Scientist: The site on LsrG, the bacterial autoinducer 2-degrading protein, mixes acidic and basic side chains with histidines and prolines. How does an antibody Fv complement a surface that is charged in some places and nonpolar in others?

The target is MFVVTVTIEVHPGHWRDFLPLVMENARASVSEPACQRFDVATDPDRPGEVFLYELYDDASGFDAHRKTPHYATFDRGTADMIRRKSVVTYSEFHA

The starting Fv is VH: QITLKESGPTLVKPTQTLTLTCSFSGFSLSTSGVSIGWIRQPPGKALEWLALIYGDDKKLHTTSLKTRLTISKDTSKNQVVLTMTNMDPVDTATYYCARINYKDRETGELDVIWGQGTTVTVSS VL: ELVLTQPPSVSAAPGQKVTISCSGSSSELGTTYVSWYQQLPGTAPKLLIYDNNKRASGIPDRFSGSKSGTSATLGITGLQTGDEADYYCGTEMLESSGYVFGGGTELTVL

Co-folded model of the target and the binder:
């Protein structure tokens, strides 16, 4: 299992437009053969912050994810909405 | 070298529409992470944010003036235009445009460069 | 609507430390990022601090920022006569999708 965590800080002016886009990307991503989970989390005490928890069969599954049409749509459509983005991956999963 | 310069009329009569142009060089508004904002400052008073336009054409306007403000861009001319309708003597101010650039999405590094400003007087 | 309140003026002698406060009218300031701007007489503003506590490029380390709860603070140590200016805090607002400046603080160096 390959874990991808993403923390995104969204420009306030784009918040209304951002959340639907990340939710559509999440919905489409769970249909990928190698995607086991794609969760989206927010917190009312930290508005504008979005946390993604993604679980793939392996690193090649994540590489395939980044080549999908829905990833390209999300990445291009949100390029100006993101003020900061942090990606941390884990190659060992202990469940 | 990045520069911004505001241009437009220095004197406007009440009820007229003000059109200001921000002409810039040294960058493209099509670059990810770049936006252009308008700010005004009445003589001896505080800064007031007016509007912002992103490269993806998303636009924001201060709530109190939203019905009076229009912001647009012409990327091929390196210009952003602010239009403000129904001008009043209280709108007398120095008007600035500014470039807001988030240079690095990992650190969130921010750079803001202001134009020199243009003074607009609204008087009969 | 978020309002940022700053003291109208502060003063200190050269070499001293001064702080300038920026108080938010709501808890929203606790969840947003504060910037500080310096406006020297007759000039356009310049960014000093962003993300509450990060210095903009070329800003000396005697300028500092912090935020706690609904209050932000700009600190200036080793005060110089060239620091005489107006100082503004500002922040992006999530609820109304815009930006707001504080009322400004006039710093006088005695």

Colleague: We can ask that position by position, numbering each chain sequentially rather than by an antibody scheme. Every structure and effect on binding here comes from computation, not experiment. Each candidate is made from the best design so far, the incumbent, and compared with it.

Scientist: Heavy-chain Y54 rests against target H11 and H14. What does Y54Q do?

Colleague: The modelled interaction gets weaker. Glutamine has no reliable placement, but losing an aromatic face beside the histidines is a plausible cause.

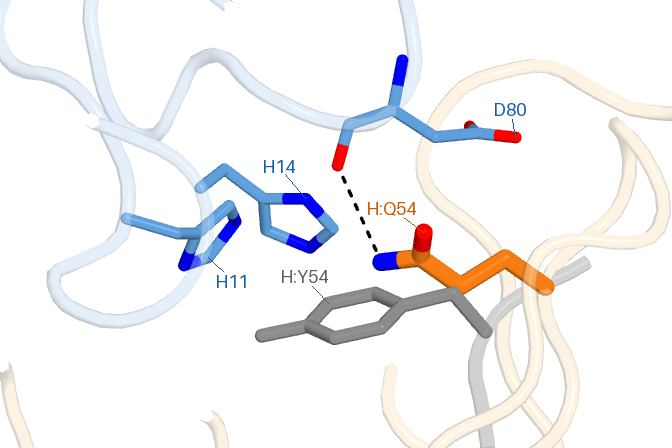
Heavy-chain Y54Q, with the old side chain gray, the new one orange, and target H11, H14 and D80 blue. The close-ups each come from a single predicted structure, whose polar contacts are dashed; some don't hold up in repeat predictions, and the text doesn't count them.

Scientist: Heavy-chain D56 hydrogen-bonds to target H14 and, through its backbone, to target D80, whose negative charge lies close to its own. What about D56K?

Colleague: It weakens the modelled interaction. The lysine's position is uncertain; perhaps aspartate's bond to the histidine outweighs any repulsion.

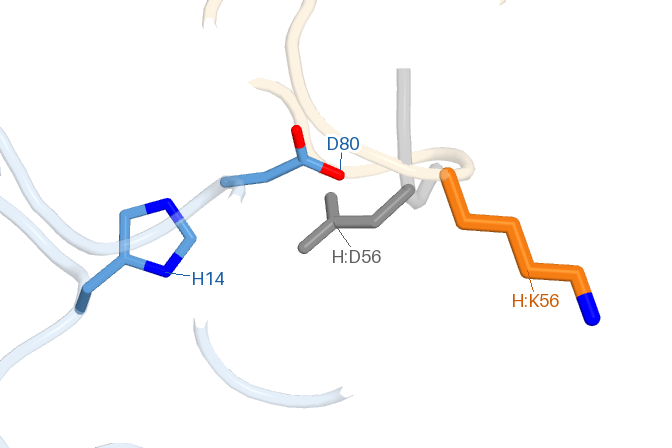
Heavy-chain D56K with target H14 and D80.

Scientist: Light-chain D51 forms salt bridges with target R83 and R84. And D51F?

Colleague: The modelled interaction is weaker. Phenylalanine cannot be placed with confidence, but it has no charge to offer the arginines, which probably explains the loss.

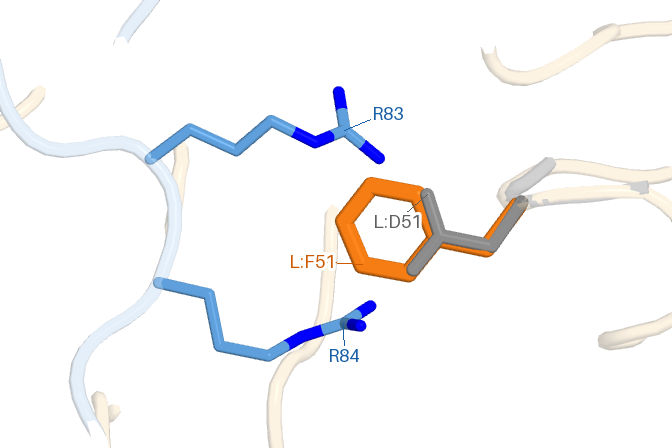
Light-chain D51F, laid onto the earlier design's pose, with target R83 and R84.

Scientist: Light-chain L94 lies against target P12 and P47. How does L94F fare?

Colleague: The modelled interaction gets much stronger, and this candidate becomes the incumbent. Phenylalanine keeps both proline contacts and reaches target W15 and G48. Its broad ring seems to cover this largely nonpolar patch more fully than leucine.

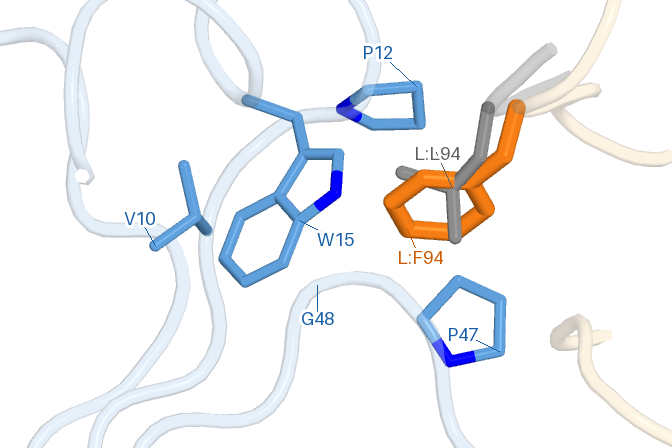
Light-chain L94F with target V10, P12, W15, P47 and G48.

Scientist: Heavy-chain L60 touches target G13. What follows from L60Y?

Colleague: A weaker modelled interaction. Tyrosine contacts target H14 and hydrogen-bonds to it, while light-chain Y33 loses its packing against target E9. Accommodating the larger residue may disturb the fit elsewhere.

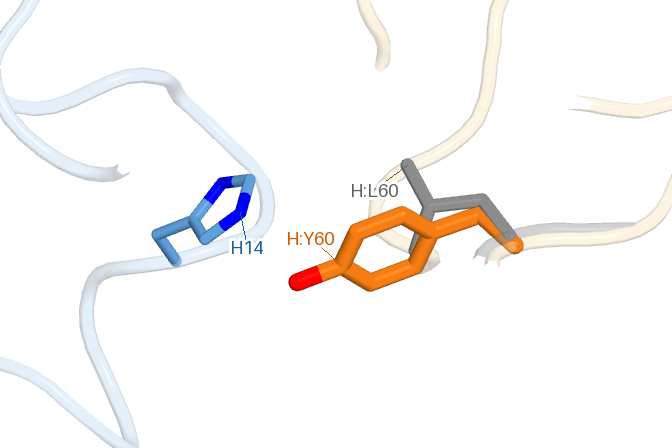
Heavy-chain L60Y, with the old binder laid onto the new pose, beside target H14.

Scientist: Heavy-chain G108 only grazes target R83 and R84. What happens with G108Q?

Colleague: The modelled interaction weakens. Glutamine packs against target R84 and hydrogen-bonds to it, while heavy-chain R105 gains packing against target I82 but loses a hydrogen bond to the backbone of target A79. These contacts don't clearly explain the result; the loop may need glycine's flexibility.

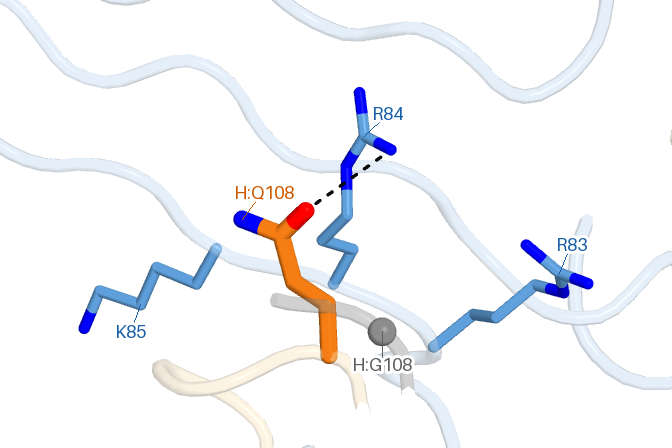
Heavy-chain G108Q with target R83, R84 and K85.

Scientist: Heavy-chain S32 hydrogen-bonds to the backbone of target A79. What does the replacement S32V bring?

Colleague: It strengthens the modelled interaction and joins light-chain L94F in the incumbent. Valine trades the hydrogen bond for packing against that alanine, and heavy-chain R105 gains packing against target I82. Nonpolar contact may be worth more here than a bond that water could also supply.

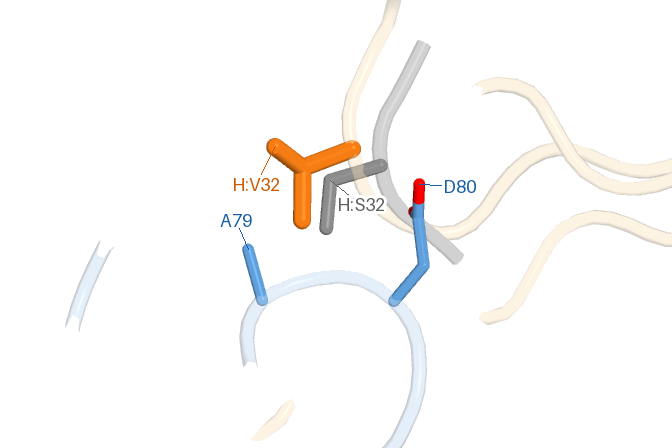
Heavy-chain S32V with target A79 and D80.

Scientist: In this incumbent, heavy-chain Y54 leans on target H14. What about Y54L?

Colleague: The modelled interaction becomes much weaker. Leucine's placement is unresolved, but the result suggests that hydrophobic bulk alone cannot stand in for tyrosine.

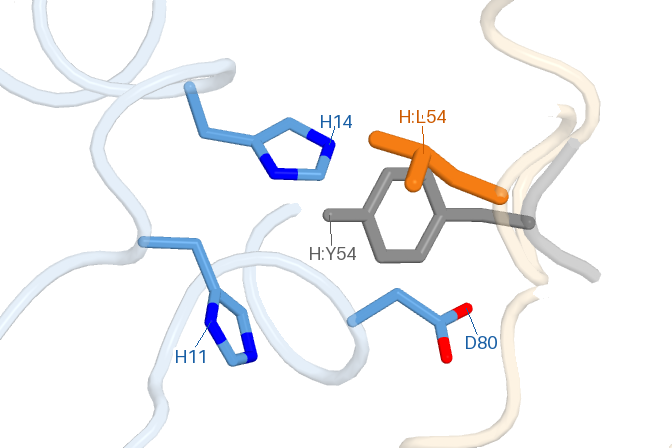
Heavy-chain Y54L with target H11, H14 and D80.

Scientist: Heavy-chain R105 contacts target I82 and shares a backbone-to-backbone hydrogen bond with target K85. How does R105Q compare?

Colleague: The modelled interaction is about the same, so the incumbent stays. Glutamine keeps both contacts and hydrogen-bonds to the backbones of target A79 and I82, while heavy-chain D56 gains a hydrogen bond to target H14. The retained packing and backbone pairing may matter more than the charge.

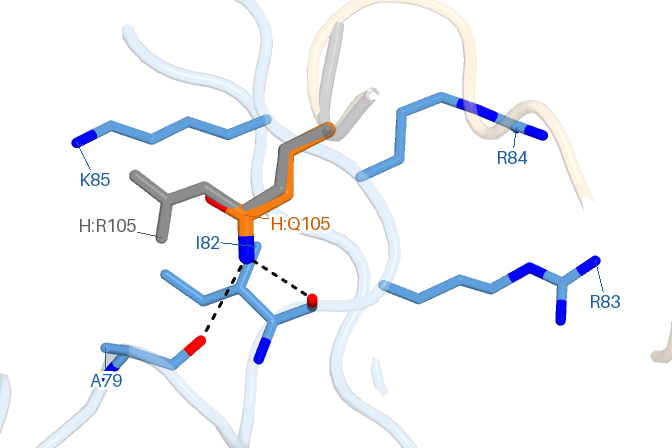
Heavy-chain R105Q with target A79, I82, R83, R84 and K85.

Scientist: Heavy-chain Y102 sits against target H11 and R83, hydrogen-bonding to the latter. And Y102K?

Colleague: This candidate's modelled interaction is far weaker. There is no dependable geometry for lysine, though a positive charge near target R83 would likely be repelled.

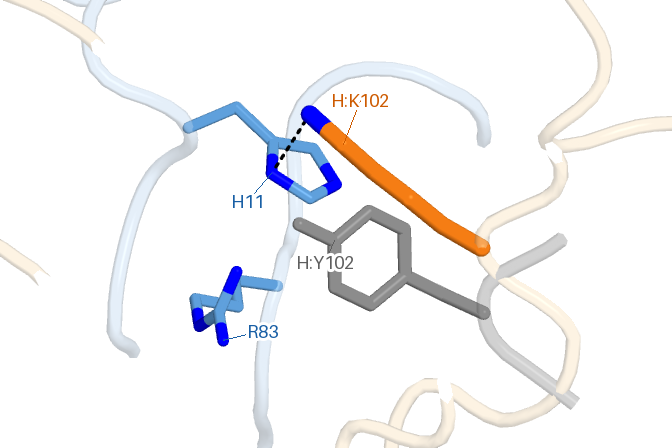
Heavy-chain Y102K with target H11 and R83.

Scientist: Light-chain F94 covers target P12, W15, P47 and G48. What does F94V do?

Colleague: The modelled interaction gets weaker. Valine merely brushes target P12. Taken with leucine, this suggests that smaller side chains leave the patch underfilled.

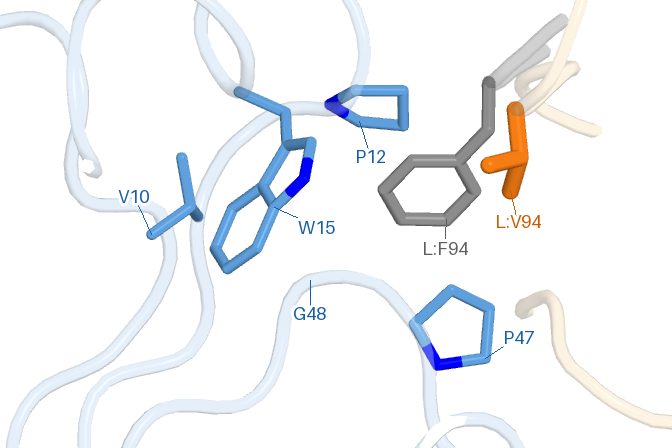
Light-chain F94V with target V10, P12, W15, P47 and G48.

Scientist: Heavy-chain G55 has only marginal contact with target D80. What happens with G55R?

Colleague: The modelled interaction grows stronger, and the replacement enters the incumbent. Arginine lies against target D80 and forms a salt bridge with it. Heavy-chain D56 gains a hydrogen bond to target H14, while heavy-chain G33 loses its backbone bond to target D80. The charge pairing probably outweighs that loss, and may ease repulsion between the two aspartates.

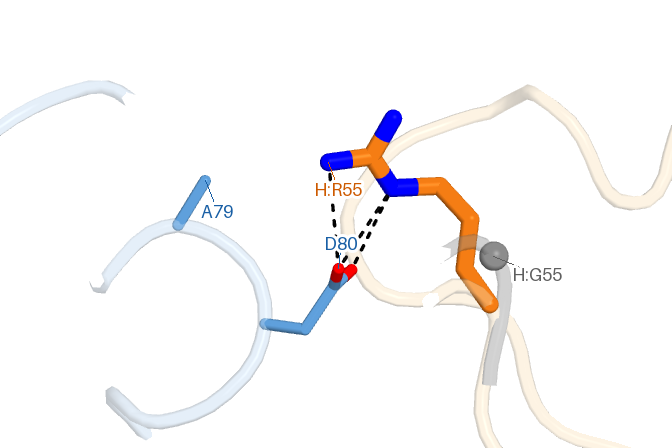
Heavy-chain G55R with target A79 and D80.

Scientist: Heavy-chain V32 rests on target A79. How does V32W fare?

Colleague: It leaves the modelled interaction essentially unchanged, and valine stays. Tryptophan hydrogen-bonds to that alanine's backbone. Heavy-chain R105 gains packing against target K85, but heavy-chain D56 loses its backbone bond to target D80, so gains and losses may cancel.

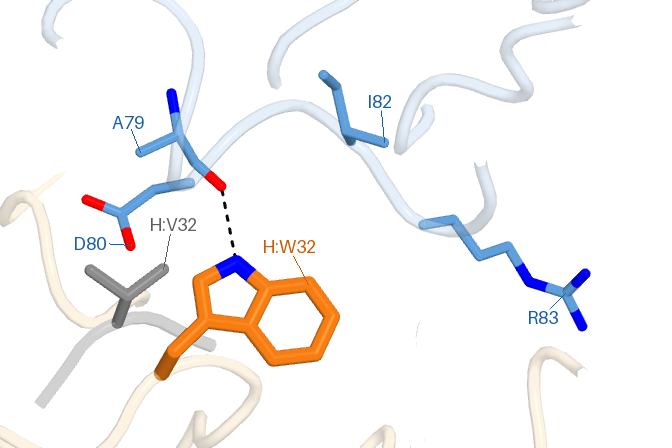
Heavy-chain V32W with target A79, D80, I82 and R83.

Scientist: Heavy-chain Y102 still contacts target H11 and R83, with a hydrogen bond to the arginine. What about Y102N?

Colleague: The modelled interaction holds roughly steady, and the incumbent keeps tyrosine. Asparagine hydrogen-bonds to the backbones of target I82 and R83, which may compensate for the missing ring. That points to lysine's charge as its likelier problem.

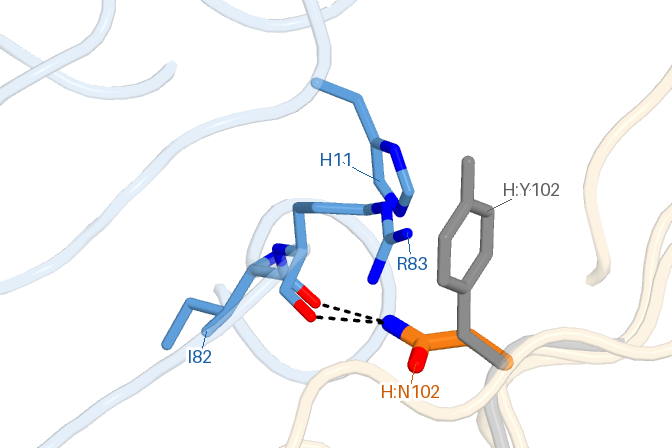
Heavy-chain Y102N with target H11, I82 and R83.

Scientist: Heavy-chain Y54 now touches both target H11 and H14. What does Y54H give?

Colleague: A much weaker modelled interaction. Histidine keeps only the contact with target H14. Heavy-chain D56 also loses its backbone bond to target D80, and light-chain E92 its salt bridge with target R83. Since glutamine, leucine and histidine all fall short, tyrosine's larger ring may help seat the surrounding interface.

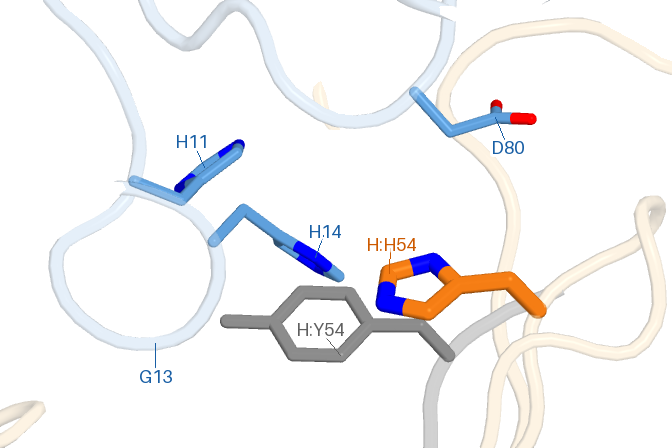
Heavy-chain Y54H with target H11, G13, H14 and D80.

Scientist: Which design comes out best overall?

Colleague: The one carrying light-chain L94F with heavy-chain S32V and G55R. Its modelled interaction is much stronger than the starting design's, though confidence in the predicted interface is moderate.

Its sequence is VH: QITLKESGPTLVKPTQTLTLTCSFSGFSLSTVGVSIGWIRQPPGKALEWLALIYRDDKKLHTTSLKTRLTISKDTSKNQVVLTMTNMDPVDTATYYCARINYKDRETGELDVIWGQGTTVTVSS VL: ELVLTQPPSVSAAPGQKVTISCSGSSSELGTTYVSWYQQLPGTAPKLLIYDNNKRASGIPDRFSGSKSGTSATLGITGLQTGDEADYYCGTEMFESSGYVFGGGTELTVL

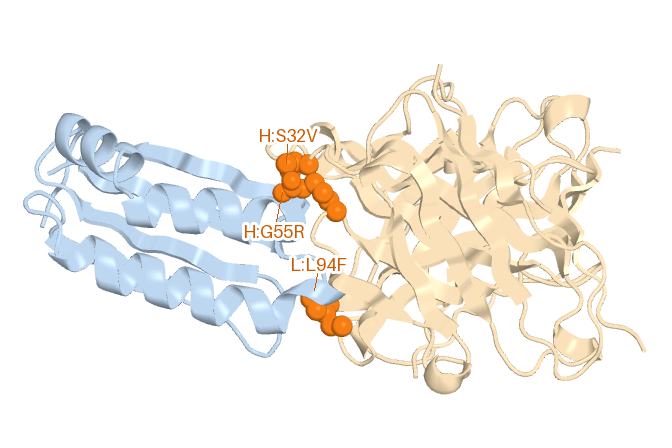
The whole final complex, with the target pale blue, the binder pale orange, and side chains that differ from the start as orange spheres.

Scientist: So what does this target want from a binder?

Colleague: The predictions favor phenylalanine at light-chain 94, covering target P12, W15, P47 and G48, and tyrosine at heavy-chain 54, against target H11 and H14. They favor locally matched charges, with arginine at heavy-chain 55 for target D80 and aspartate at light-chain 51 for target R83 and R84. The heavy chain has latitude elsewhere: valine or tryptophan over serine at 32, tyrosine or asparagine as a neutral hydrogen-bonding residue at 102, and arginine or glutamine at 105.

They disfavor smaller side chains at light-chain 94 or heavy-chain 54, phenylalanine at light-chain 51, and lysine at heavy-chain 56 or 102. They also discourage tyrosine at heavy-chain 60 and glutamine at heavy-chain 108, where a new hydrogen bond comes with a lost contact elsewhere.